Mutating a minibinder against a Knr4/Smi1-like protein

The target is a Knr4/Smi1-like domain-containing protein from Streptomycetaceae.

Target sequence: MNREAENVRQAWARVTEWLDRNAPRNAASLCAPARPKEISDAEESLGVSFPQELWTWLLTNDGVRMADGHFAEPDSHFLPPGWHLLSVDQIVKVYRTRSGYEVMEPSLDPDPATLAWHPDWIPFAVETDWLYGRFLDTATGEVGGWSDGDLNRFGVHDSLAAYFHYLADEMREYGKVEDGRLRW

Starting binder: MTDEEAKEAFHLFFHRIFRALRRLRYVIVKRLGPNNREANAAHERLRDGAFDAMRDLFDRLFFP

Every structure and every effect on binding described here is a computed prediction, not a measurement.

1. What would you expect M54->A to do to binding, if anything? M54, on the binder's second helix, rests against the target's L131. Result: It probably weakens binding, so the starting design stays. The variant has no reliably predicted bound position. Alanine is likely too short to cover L131 as methionine's long, nonpolar side chain does.

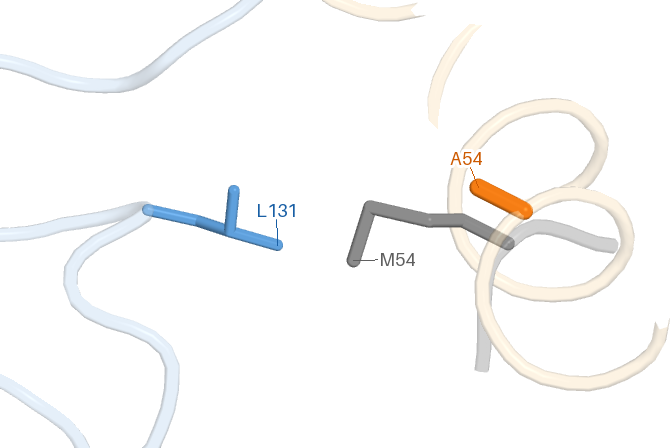
M54->A beside target L131, with the old side chain in gray, the new one in orange and the target in blue. Dashes in these pictures mark polar contacts in a single prediction; the discussion ignores those that don't recur across predictions.

2. Should we expect R23->L + V29->R to boost binding? On the binder's first helix, R23 brushes target P106 and L108, and V29 grazes target L151. Result: No, expect a decline, and the pair is dropped. The modelled complex is too uncertain to show new contacts. Such light original contacts do not explain the loss, and neither mutation can be singled out.

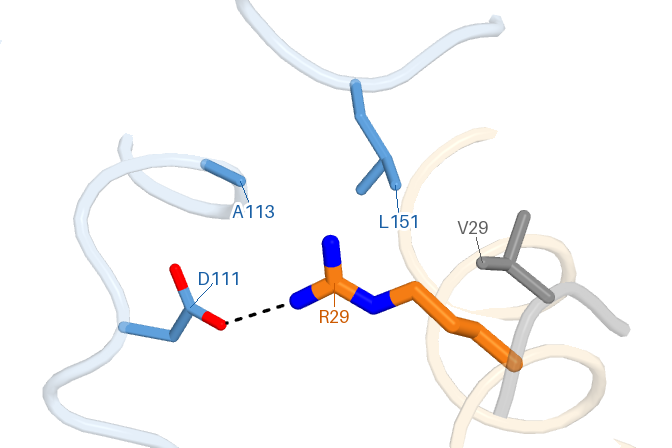
V29->R with target D111, A113 and L151.

3. Would H15->L + R47->Q be a step backward for this binder? H15, on the first helix, leans on target Y101. R47, on the second, hydrogen-bonds to target Y132, S147 and the backbone of D148, and lies against G149 and D150. Result: Yes, predicted binding worsens sharply, and both are discarded. No dependable bound arrangement emerges. Glutamine, shorter and uncharged, may be unable to sustain arginine's hydrogen bonds, though losing the histidine could matter too.

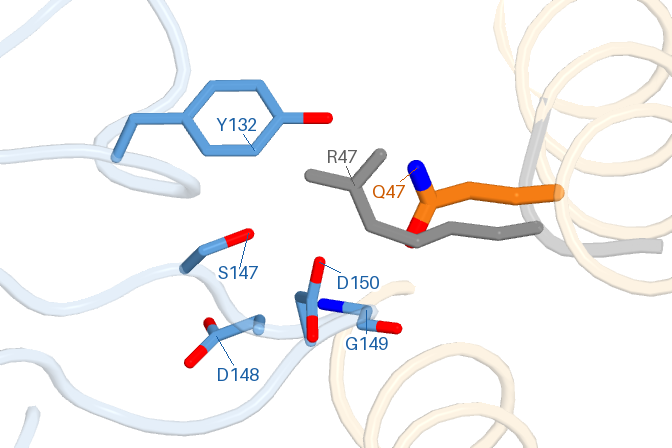
R47->Q with target Y132, S147, D148, G149 and D150.

4. Would D59->R count as an affinity-maturing change? D59, on the binder's second helix, has no consistent contact with the target. Result: Yes, predicted affinity rises, making this the best design so far. R59 also lacks a steady partner, but contacts appear elsewhere: binder H11 with target Y101, binder F18 with target G149, and binder R55 with target D129. Trading a negative charge for a positive one plausibly suits this acidic surface, even from a distance.

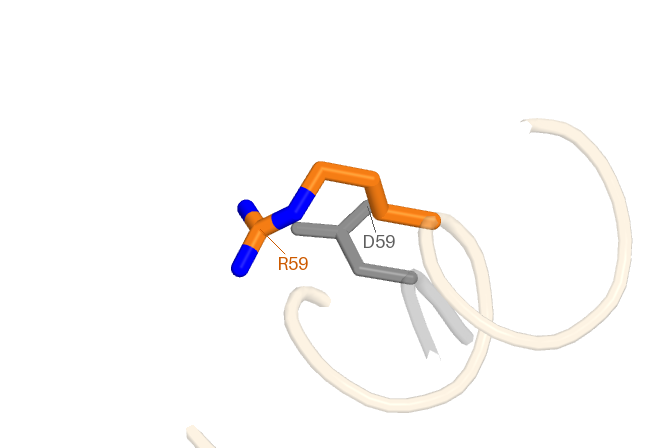
D59->R, with no target residue near enough to be drawn.

5. How would you expect R25->K to affect the strength of binding? R25, on the binder's first helix, forms a salt bridge with target D150 and sits against both D150 and L151. Result: It probably strengthens binding, and K25 is carried forward. Lysine keeps the salt bridge and the L151 contact, while packing against D150 falls away here and at binder R47. Binder H11 also eases off target Y101. The preserved charge may explain why lysine is tolerated, but the contacts do not explain the gain.

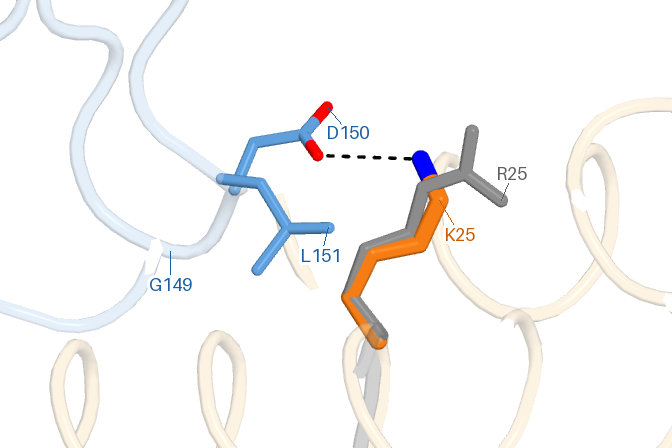
R25->K with target G149, D150 and L151.

6. Is R23->N likely to boost binding? In the best design so far, this first-helix arginine has no stable partner on the target. Result: No, expect a steep decline, so R23 stays. N23 just reaches target T114, and binder M54 loses a contact with target D129. These small shifts hardly account for so large a drop. Both replacements tried at this position remove a positive charge, so attraction to the acidic target may be involved.

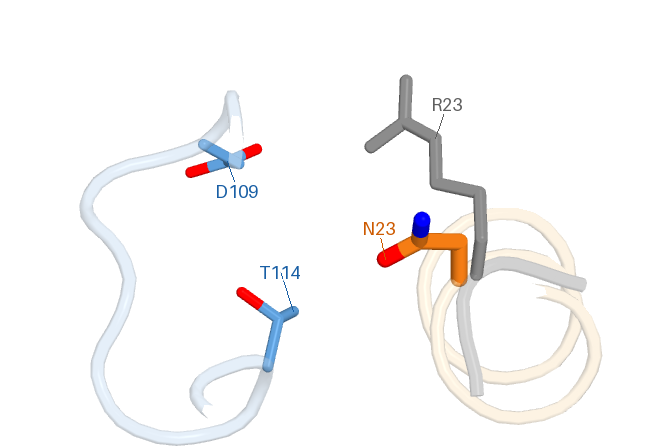
R23->N with target D109 and T114.

7. Would R19->K + H43->Q set this binder back? R19, on the first helix, lies along target E105. H43, on the second, hydrogen-bonds to the backbone of target G149 and touches D150. Result: Yes, modelled binding worsens, and neither is kept. K19 still meets target E105 and hydrogen-bonds to the backbone of E105 and P106, while Q43 keeps the G149 bond but leaves D150. Farther off, binder R55 loses its contact with target L131, and binder R59 loses a salt bridge it has by now formed with target D129. These losses may outweigh the new bonds, and either mutation could be responsible.

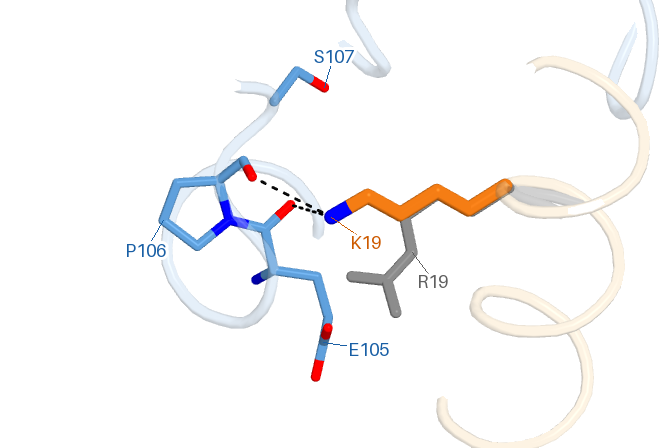
R19->K with target E105, P106 and S107.

8. Would L21->N + R47->Y mature the binder's affinity? L21, on the first helix, covers target G149. R47 meets the same glycine, hydrogen-bonds to target S147 and forms a salt bridge with target D150. Result: No, computed affinity erodes badly, and the pair is rejected. The binder can no longer be placed on the target with confidence. Asparagine makes a nonpolar contact polar, and tyrosine cannot form a salt bridge. Both variants that replace R47 fare very poorly, which suggests it matters, although neither changes it alone.

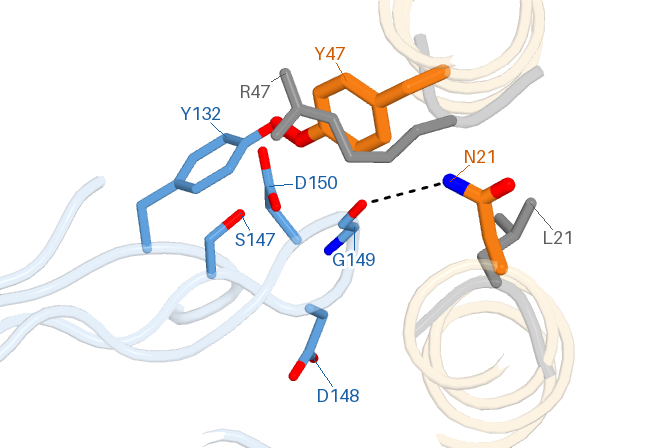
L21->N + R47->Y with target Y132, S147, D148, G149 and D150.

9. What, if anything, would R16->H do to binding? R16, on the binder's first helix, presses against target E105 and forms a salt bridge with it. Result: It probably weakens binding a great deal, so R16 remains. Histidine still touches E105, but offers a hydrogen bond in place of the salt bridge. Binder R55, R59 and F63 also lose their respective links to target L131, D129 and F71. A shorter, mostly neutral side chain seems a poor substitute for a charge pair that may steady the wider interface.

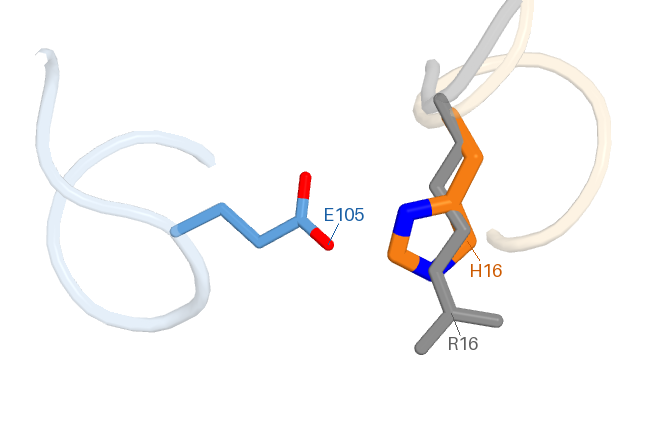
R16->H with target E105.

10. Should we expect a boost from H11->E + F58->K? H11, on the binder's first helix, only skims target Y101, and F58, on the second, rests on target F71. Result: Yes, a boost is predicted, and both join the best design so far. E11 remains in faint contact with Y101, while K58 trades the aromatic contact for a salt bridge with target D129. That new charge pair is a plausible cause, but neither mutation is tested separately.

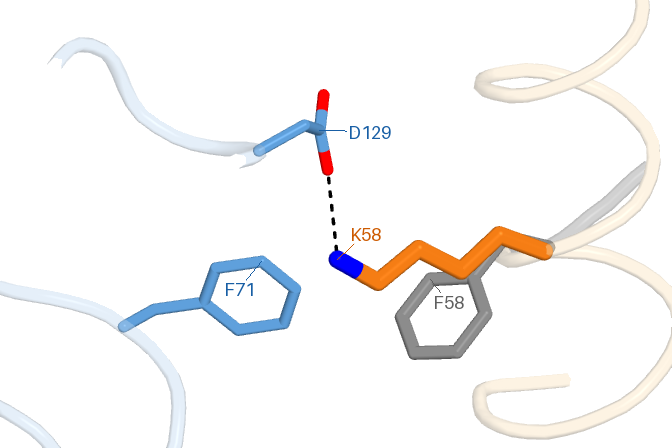
F58->K with target F71 and D129.

11. Would F51->I be a step backward? F51, on the binder's second helix, nestles against target L131, Y132 and D148. Result: No, the prediction is more like standing still, and the mutation is not adopted here. Of those partners I51 keeps only L131, while binder R47 gains a hydrogen bond to target Y132. A smaller hydrophobic side chain appears sufficient, perhaps because the new bond offsets the lost packing.

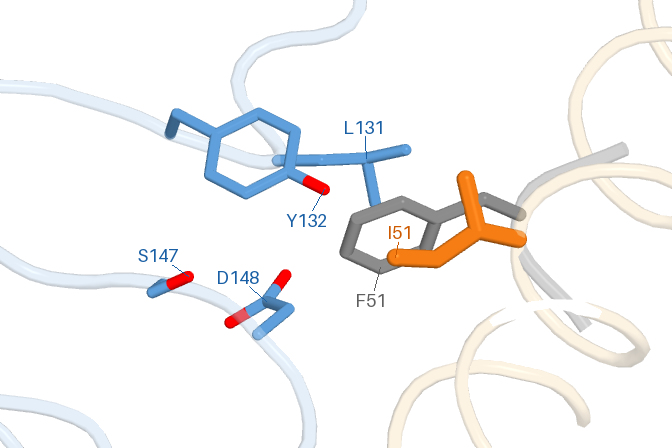
F51->I with target L131, Y132, S147 and D148.

12. Would F51->I + M54->Y be considered affinity-maturing? Binder F51 still touches target L131, Y132 and D148, and binder M54, one helical turn along, touches target D129 and L131. Result: Yes, affinity is predicted to improve, and both are carried forward. I51 contacts L131, and Y54 retains both of methionine's partners. Binder R47 settles against target Y132 and hydrogen-bonds to it, letting go of target S147. Since F51->I alone changes little, the gain points to tyrosine, at least alongside I51. Its broad ring may cover this patch more fully, which fits alanine's poor showing at the same position.

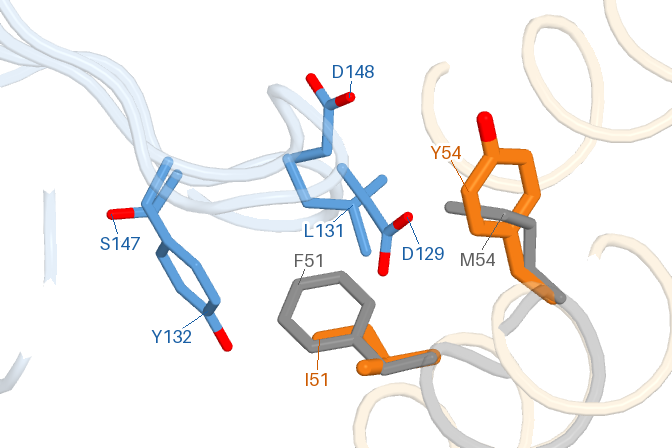
F51->I + M54->Y with target D129, L131, Y132, S147 and D148.

13. What effect would you expect F18->L to have on binding? F18, on the binder's first helix, lies across target L131, D148 and G149. Result: Probably next to none, and F18 is retained. Leucine gives up L131 but still reaches D148 and G149, suggesting that a nonpolar side chain can serve here without an aromatic ring.

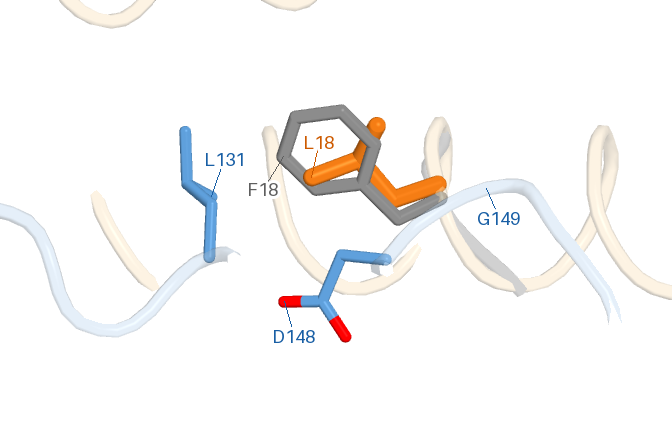
F18->L with target L131, D148 and G149.

14. Should we expect F18->K to boost binding? It replaces the same binder phenylalanine, which contacts target L131, D148 and G149. Result: No, a decline is expected, and the best design so far stands. K18 sits against D148 and forms a salt bridge with it, but loses L131 and G149, while binder Y54 parts from target D129. Given that leucine is tolerated, the charge pair probably fails to repay the loss of nonpolar packing and the cost of drawing lysine out of water.

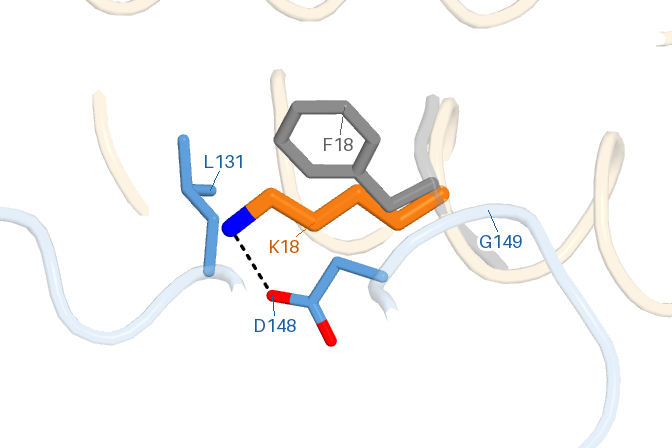
F18->K with target L131, D148 and G149.

15. Would R22->V + D48->Q be a step backward for this binder? R22, on the first helix, touches target T114, G149, D150 and L151 and hydrogen-bonds to the backbone at T114 and G149, with the target's positively charged R98 close by. D48, on the second helix, makes no lasting contact. Result: No, it is a predicted step forward, and both are kept. V22 still meets T114, G149 and D150, and Q48 lightly brushes target Y132. Binder R19 switches its salt bridge from target E105 to E102, touches S107 and hydrogen-bonds to the backbone of T114. Relief of repulsion from R98, the shift of R19 and the removal of a negative charge may all help, but their shares cannot be separated.

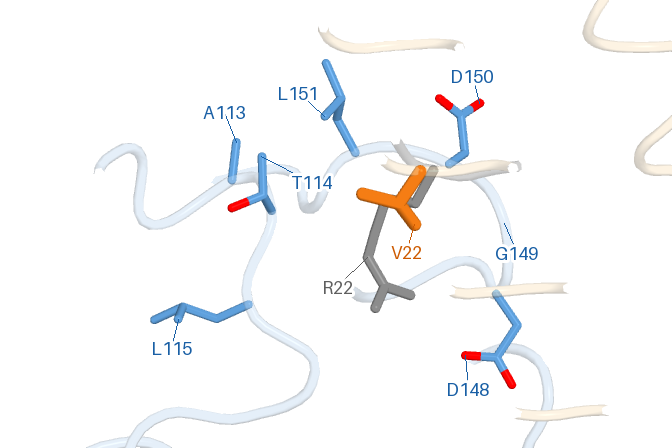
R22->V with target T114, G149, D150, L151 and their neighbors.

The best design overall comes from trial 15 and is predicted to bind far better than the start. It carries H11->E + R22->V + R25->K + D48->Q + F51->I + M54->Y + F58->K + D59->R.

Final binder: MTDEEAKEAFELFFHRIFRALVRLKYVIVKRLGPNNREANAAHERLRQGAIDAYRDLKRRLFFP

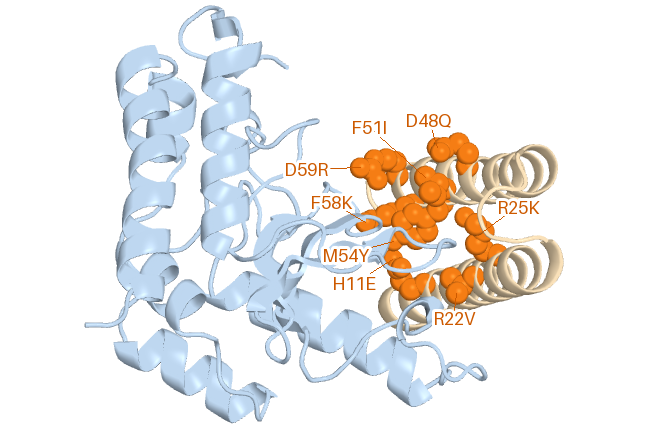
The final complex, with the target in pale blue, the binder in pale orange and side chains that differ from the start as orange spheres.

Against this target, the predictions favor long, positively charged side chains facing its acidic residues. In the final model, binder R16 pairs with target E105, R19 with E102, R23 with D109 and K25 with D150. Binder R55, K58 and R59 gather around target D129, with R55 also reaching E127.

Around target L131 and G149, the predictions favor hydrophobic packing from the binder: phenylalanine or leucine at 18, phenylalanine or isoleucine at 51, and a large side chain at 54, where tyrosine does best of those tried. They also support L21 and V22 against target G149, with binder H43 and R47 hydrogen-bonding to the backbone of the same loop, although the evidence for these comes from paired mutations.

The predictions argue against removing the positive charge at binder positions 16 or 23, shrinking 54 to alanine or, less certainly, replacing R47. Nor do they reward positive charge everywhere: it is best kept out of the nonpolar contact at binder position 18, and perhaps away from the target's R98.